Interviewer: What is the target?

Designer: The epsilon chain of ATP synthase from Rhodospirillales, or possibly one domain of it.

Interviewer: The target sequence is: MLWPRASVWPKRRPERHGRAERSDHGMAAETILLEIVTPVRLMRSESVHLAVLPGESGNLGVLPRHAPLLSSLRPGTIDIHDERMKVVDQIFVEQGFVDVIPERCTVLAEVAIPMKDISRDYAEERLKRATDALMVAETFGARQGAERELRAAEAMTAAVDEYQKRQQG

The starting binder, a nanobody numbered sequentially along its chain, is: EVQLLESGGGLVQPGGSLRLSCAASGRTSSIIAMAWFRQAPGKERELVSEIFGDGSTRYADSVKGRFTISRDNSKNTLYLQMNSLKPEDTAVYYCNALVQGPDGVRSYWGQGTLVTVSS

Modelled complex:
Amino acid sequence: MLWPRASVWPKRRPERHGRAERSDHGMAAETILLEIVTPVRLMRSESVHLAVLPGESGNLGVLPRHAPLLSSLRPGTIDIHDERMKVVDQIFVEQGFVDVIPERCTVLAEVAIPMKDISRDYAEERLKRATDALMVAETFGARQGAERELRAAEAMTAAVDEYQKRQQG
Amino acid sequence: EVQLLESGGGLVQPGGSLRLSCAASGRTSSIIAMAWFRQAPGKERELVSEIFGDGSTRYADSVKGRFTISRDNSKNTLYLQMNSLKPEDTAVYYCNALVQGPDGVRSYWGQGTLVTVSS
């Protein structure tokens, strides 16, 4: 019994697994469950067509049926794409890792903030505070802590720049 | 990557002088600051002096007026001139570089050079 031919589904369907927007030819829009978890809550749980994650060794594209993967994340954005490969949402994460299986991508992060909730003023203040902390650090531990914070602040500032350009275009 | 190699440590009497050198190699154009830290037995490694890309410097209070940090950008070499040395200056001295990378600032350390000031 095979129904895939019965409906070219140009529009999305609620059960997502068979998204109705398929063009011909077994082109149901496939999705993978993206979960973003912080210590205090589940921040995101949604089916996505593509998530691009800020892997420590470079960006990771996660599509449906992706092979198993465990990777650490650098500070940066998780970019959520629609079926046309357009970025439709961005979430900033710091310190974390990702666990991928074919049906699910789970991000565990200390901080996860939607880019829409991050102002340029906040990012710039964070960058200034991190720079000041580095300039005054007088022990190995203080130096290392300031370097981690500066790395995160630089990533956030870059993310705000990119997000604001995307909103204008 | 940046590699750092210290030299110039040794044994010196109180009141004496030593000059430490730190040769930097690799992606040295991305260095935004260089510093000397030291670690005395039983103590945390602590800042001695730092020089930033704009040429500004800072010193730990305990070494002000006695130590001078400088660099030769053409040789990618950091120096520490240590005068009027005291027994409490005895430590392993480490070179540190802050390097601007694609995903933030990173720190690189040398192996250390031992300075012993015997009373």

Where do they meet?

Designer: Along target residues Leu134 to Glu154, two helical stretches joined by a short loop. The nanobody's framework and CDR2 cradle the loop region, while CDR3 follows the second helix. The structures and outcomes here are all computed, with no measured affinities behind them. Each mutant is compared with the reference, the best design so far.

Interviewer: Would Arg58 to Asn in CDR2, together with Gln100 to Tyr in CDR3, give me a better binder?

Designer: No, a worse one is predicted. Arg58 hydrogen-bonds to the target backbone at Met135 and Ala137, whereas Gln100 only grazes target Glu154. The mutant has no reliable placement on the target. Asparagine may be too short for those bonds, but the two substitutions can't be judged separately.

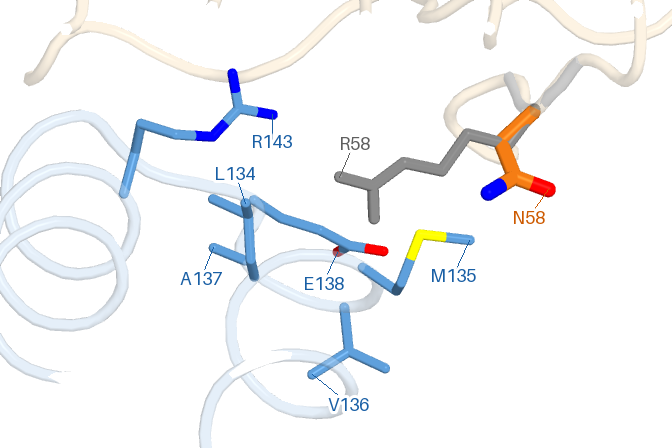
Arg58 to Asn, overlaid on the earlier pose near target Met135, Val136 and Ala137, with the old side chain gray, the new one orange and target residues blue. In every panel, a dashed line is a polar contact in that particular model; the text counts only contacts that most of the models share.

Interviewer: Would Gly104 to Arg, in CDR3, be expected to raise or lower binding?

Designer: Lower it, most likely. Gly104 sits at the fringe, just brushing target Arg151 and Glu154, and the mutant's position is uncertain. Such faint contacts don't explain the drop.

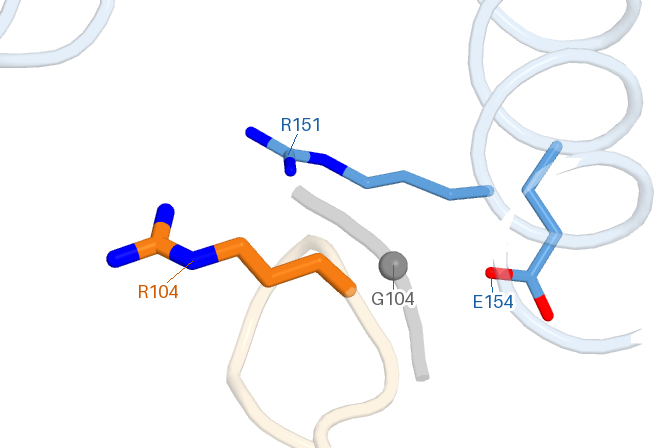
Gly104 to Arg, overlaid on the earlier pose beside target Arg151 and Glu154.

Interviewer: Is the Asp103 to Tyr mutant, also in CDR3, going to bind worse?

Designer: Yes, by the prediction. The backbone of Asp103 hydrogen-bonds to target Arg151, and with tyrosine no dependable pose emerges. Tyrosine has the same backbone atoms, so the cause may be its bulk or the loss of negative charge near that arginine.

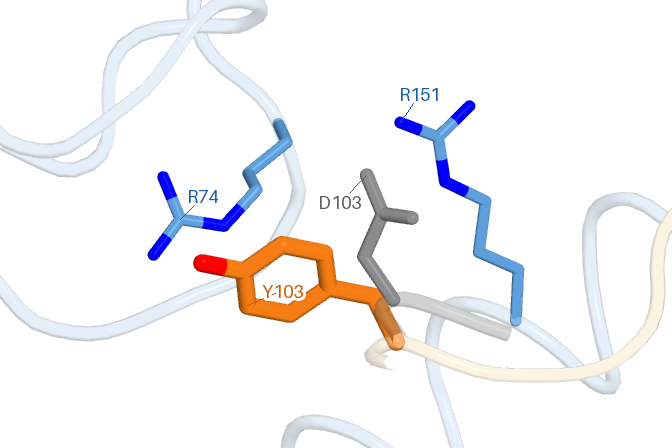
Asp103 to Tyr, overlaid on the earlier pose with target Arg74 and Arg151.

Interviewer: Assume Leu98 to Tyr and Gly104 to Tyr are both introduced into CDR3. Is binding predicted to drop?

Designer: Yes, it is. Leu98 nestles against target Leu134, Arg143 and Glu147, while Gly104 is peripheral. The mutant can't be placed with confidence. A large ring might crowd the space leucine fills, though either tyrosine could be responsible.

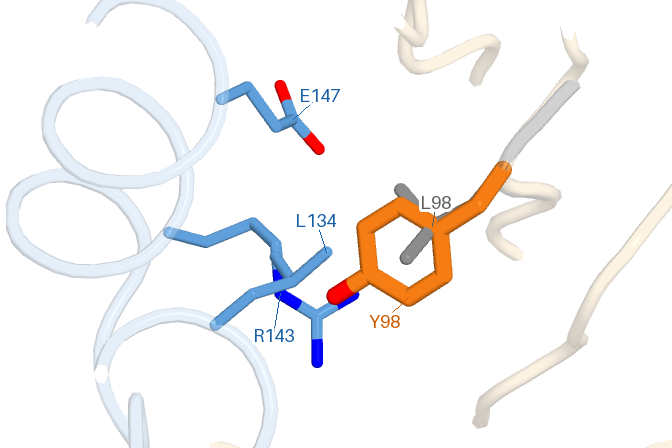
Leu98 to Tyr, overlaid on the earlier pose among target Leu134, Arg143 and Glu147.

Interviewer: Tell me what Phe52 to Leu in CDR2, plus Ser107 to Ala in CDR3, does to affinity.

Designer: It lowers the predicted affinity. Phe52 rests on target Met135, and Ser107 hydrogen-bonds to target Glu147. Leucine offers less surface and alanine has no hydroxyl, but the mutant's pose is too uncertain to show which matters.

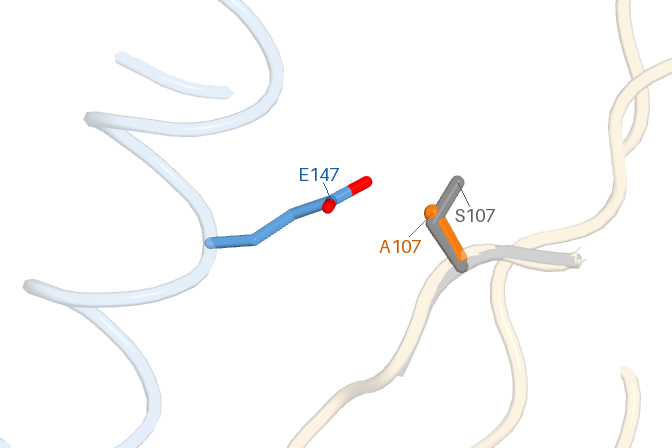
Ser107 to Ala, overlaid on the earlier pose next to target Glu147.

Interviewer: Is the interaction likely to be reinforced by Phe52 to Lys with Leu98 to Ile?

Designer: Yes, likely reinforced, and this mutant becomes the reference. Lys52 still lies against target Met135, presumably through its long hydrocarbon stem. Ile98 keeps target Leu134 and reaches Met135, where leucine leaned toward Arg143 and Glu147.

Elsewhere, binder Arg106 gains a salt bridge to target Glu154 and binder Trp109 meets target Arg143, while binder Arg58 loses its bond to target Ala137. That suggests the interface settles differently, and neither substitution can take the credit alone.

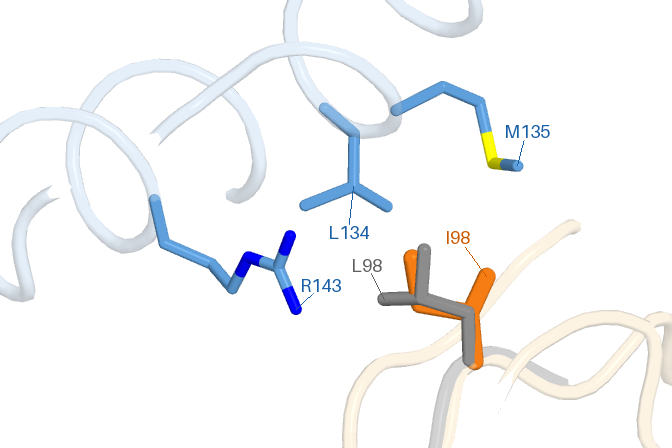
Leu98 to Ile near target Leu134, Met135 and Arg143, with the old binder overlaid on the new pose.

Interviewer: With Lys52 and Ile98 in place, would Val105 to Tyr in CDR3 give me a better binder?

Designer: No, the prediction is a far worse one. Val105 sits against target Leu150, and its backbone hydrogen-bonds to target Glu154. With tyrosine, the binder finds no convincing position. I infer that this spot suits a compact hydrophobic side chain better than a long ring.

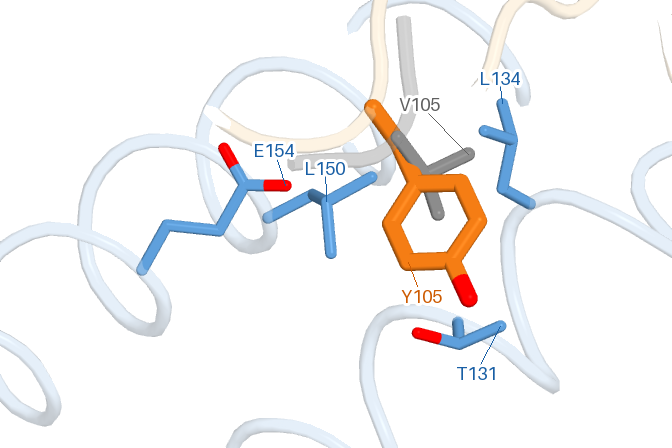
Val105 to Tyr, with target Thr131, Leu134, Leu150 and Glu154.

Interviewer: Should Ser107 to Glu raise or lower binding?

Designer: Most likely lower it, and sharply. In this reference, Ser107 only skims target Arg143 and Glu147. The mutant has no trustworthy pose, but glutamate would bring a negative charge close to Glu147, and repulsion is a plausible cause.

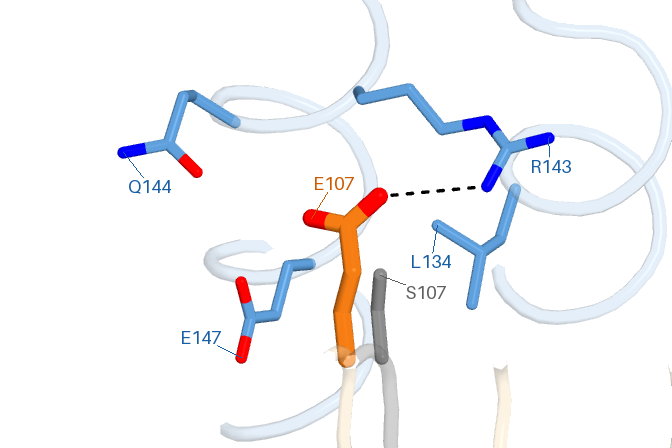
Ser107 to Glu, with target Arg143, Gln144 and Glu147.

Interviewer: Does a mutant with Glu50 to Leu in CDR2 and Arg106 to Met in CDR3 bind worse?

Designer: Yes, far worse in the prediction, with no clear placement. Glu50 forms a salt bridge with target Arg143, and Arg106 forms one with target Glu154. Both replacements are nonpolar and can't offer those residues even a side-chain hydrogen bond of comparable strength. How the damage divides between them is unknown.

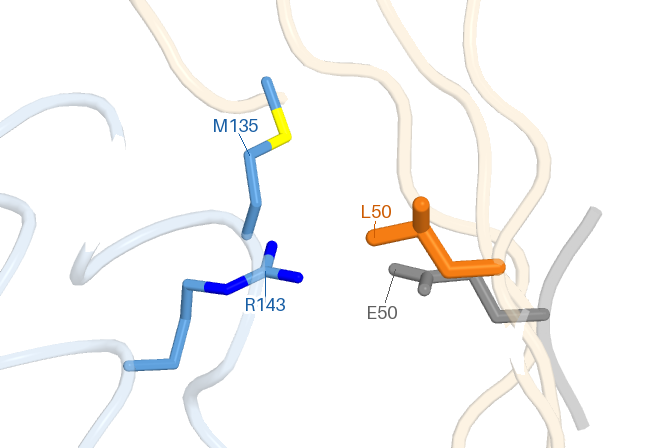
Glu50 to Leu, with target Met135 and Arg143.

Interviewer: Assume Arg106 to Tyr on its own. Is binding predicted to drop?

Designer: Yes, steeply. Besides pairing with target Glu154, Arg106 lies along target Arg151 despite their like charges. Tyrosine leaves the pose unresolved. Relieving that repulsion apparently doesn't make up for losing the salt bridge.

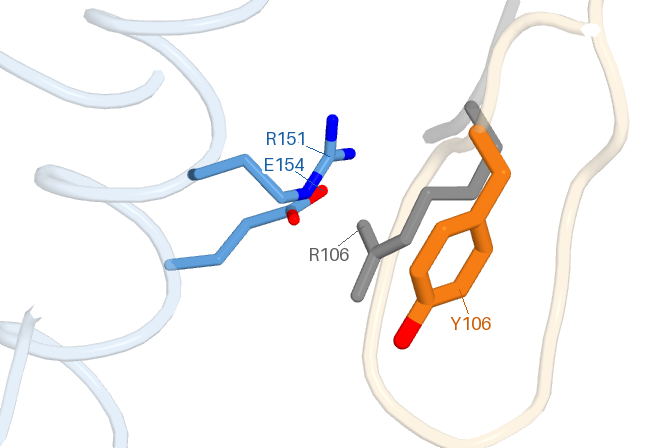
Arg106 to Tyr, with target Arg151 and Glu154.

Interviewer: What does Arg106 to Trp do to affinity?

Designer: It lowers the computed affinity, though less severely than tyrosine. Tryptophan could in principle stack on target Arg151, but it can't form a salt bridge with target Glu154, and again the placement is unreliable. Both rings point to a need for positive charge here.

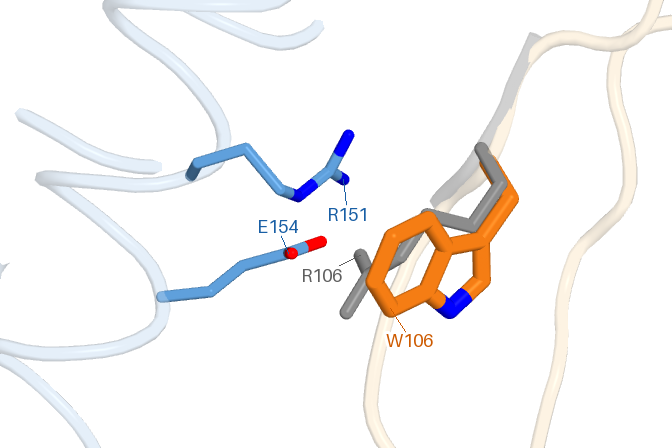
Arg106 to Trp, with target Arg151 and Glu154.

Interviewer: Is the interaction likely to be reinforced by Ser107 to Gln?

Designer: Yes, it is predicted to be much stronger, so Gln107 joins the reference. Where serine hardly reached the target, glutamine lies against Arg143 and Glu147 and hydrogen-bonds to Gln144 and Glu147. Glutamate has about the same length, so reach alone seems insufficient. The neutral amide can donate hydrogen bonds to an acid that glutamate would repel.

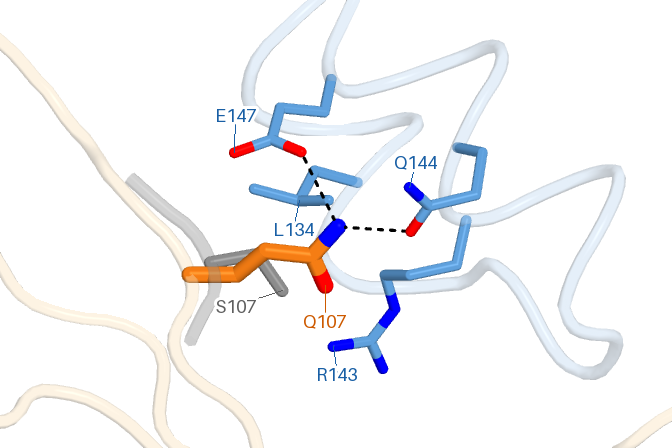
Ser107 to Gln, with target Arg143, Gln144 and Glu147.

Interviewer: Would Val105 to Phe give me a better binder than I have now?

Designer: No, it is expected to be worse. Phenylalanine keeps the contact with target Leu150 and the backbone bond to target Glu154, and even reaches target Thr131. Those contacts don't account for the decline, but together with tyrosine it suggests that rings fit here less comfortably than valine.

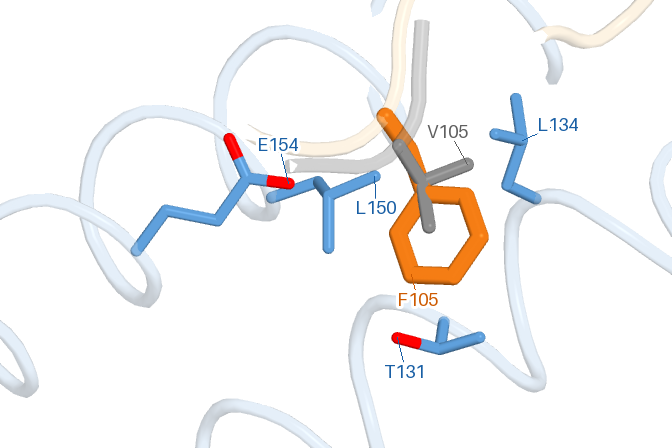
Val105 to Phe, with target Thr131, Leu134, Leu150 and Glu154.

Interviewer: Would Arg58 to Ile be expected to raise or lower binding?

Designer: Lower it, most likely. Arg58 now hydrogen-bonds to the target backbone at Met135 and Val136, rests on Val136 and forms a salt bridge with Glu138. Isoleucine makes no lasting contact with the target. Arginine's length and charged tip seem worth the cost of sitting near target Arg143.

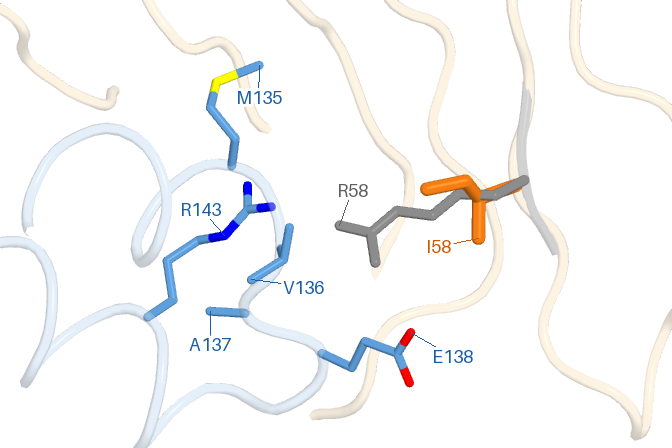
Arg58 to Ile, with target Met135, Val136, Glu138 and Arg143.

Interviewer: Is the Glu50 to Gln mutant going to bind worse?

Designer: No, better by the prediction, and Gln50 is carried forward. The salt bridge to target Arg143 becomes a hydrogen bond, and the amide also bonds to the backbone of target Met135. Binder Ala33, in CDR1, comes against Met135 too. Glutamine can both donate and accept hydrogen bonds, which probably suits this position better than a charge does.

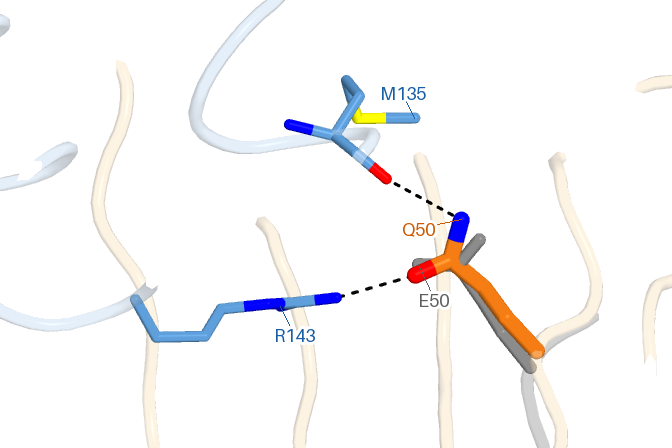
Glu50 to Gln, with target Met135 and Arg143.

Interviewer: Assume Gly104 to Arg is introduced into this reference. Is binding predicted to drop?

Designer: No, it's predicted to stay about level, so Gly104 remains. Arginine, like glycine, only brushes target Glu154. Binder Ile32 gains contact with target Met135, while binder Gln107 loses its backbone bond and close fit to target Glu147. The same substitution hurt the starting design, so its effect seems to depend on the rest of the binder.

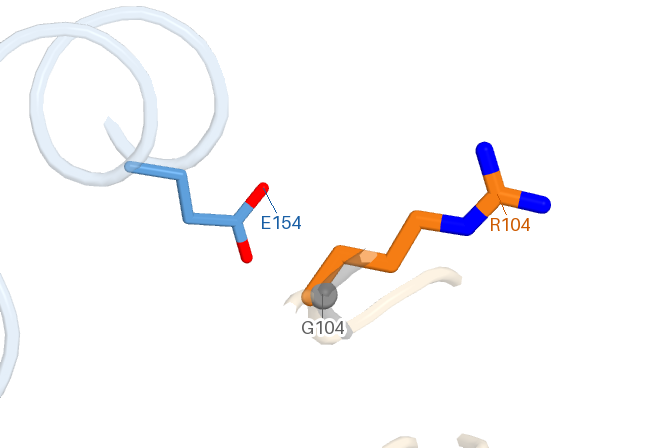
Gly104 to Arg, with target Glu154.

Interviewer: Which design comes out best overall?

Designer: The one carrying Glu50 to Gln, Phe52 to Lys, Leu98 to Ile and Ser107 to Gln. It is predicted to bind far better than the start, with a confidently modelled interface.

Its sequence is: EVQLLESGGGLVQPGGSLRLSCAASGRTSSIIAMAWFRQAPGKERELVSQIKGDGSTRYADSVKGRFTISRDNSKNTLYLQMNSLKPEDTAVYYCNAIVQGPDGVRQYWGQGTLVTVSS

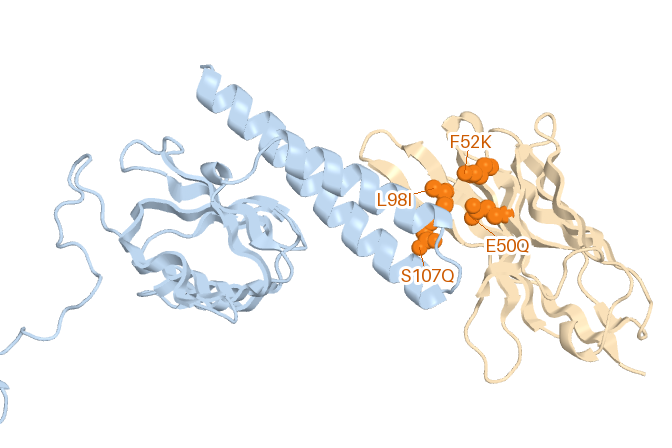
The whole final complex, with the target pale blue, the binder pale orange and the side chains that differ from the start as orange spheres.

Interviewer: So what does this target want from a binder?

Designer: The predictions favor neutral amides at binder positions 50 and 107, hydrogen-bonding around target Arg143 and Glu147. They favor arginines at 58 and 106, long enough to pair with target Glu138 and Glu154. Compact hydrophobic side chains suit 98 and 105, against target Leu134, Met135 and Leu150, with Ile98 favored in combination with Lys52.

Beneath these, binder Arg45 and Leu47 make backbone bonds to target Phe140 and Glu138, while binder Phe37, Asn96 and Trp109 surround target Arg143. These positions are never varied, so their preferences are untested.

The predictions argue against an acid at 107, aromatic rings at 103, 105 or 106, and replacing either arginine with an uncharged side chain. An extra contact is no guarantee of a gain, and arginine at the peripheral position 104 brings no predicted benefit.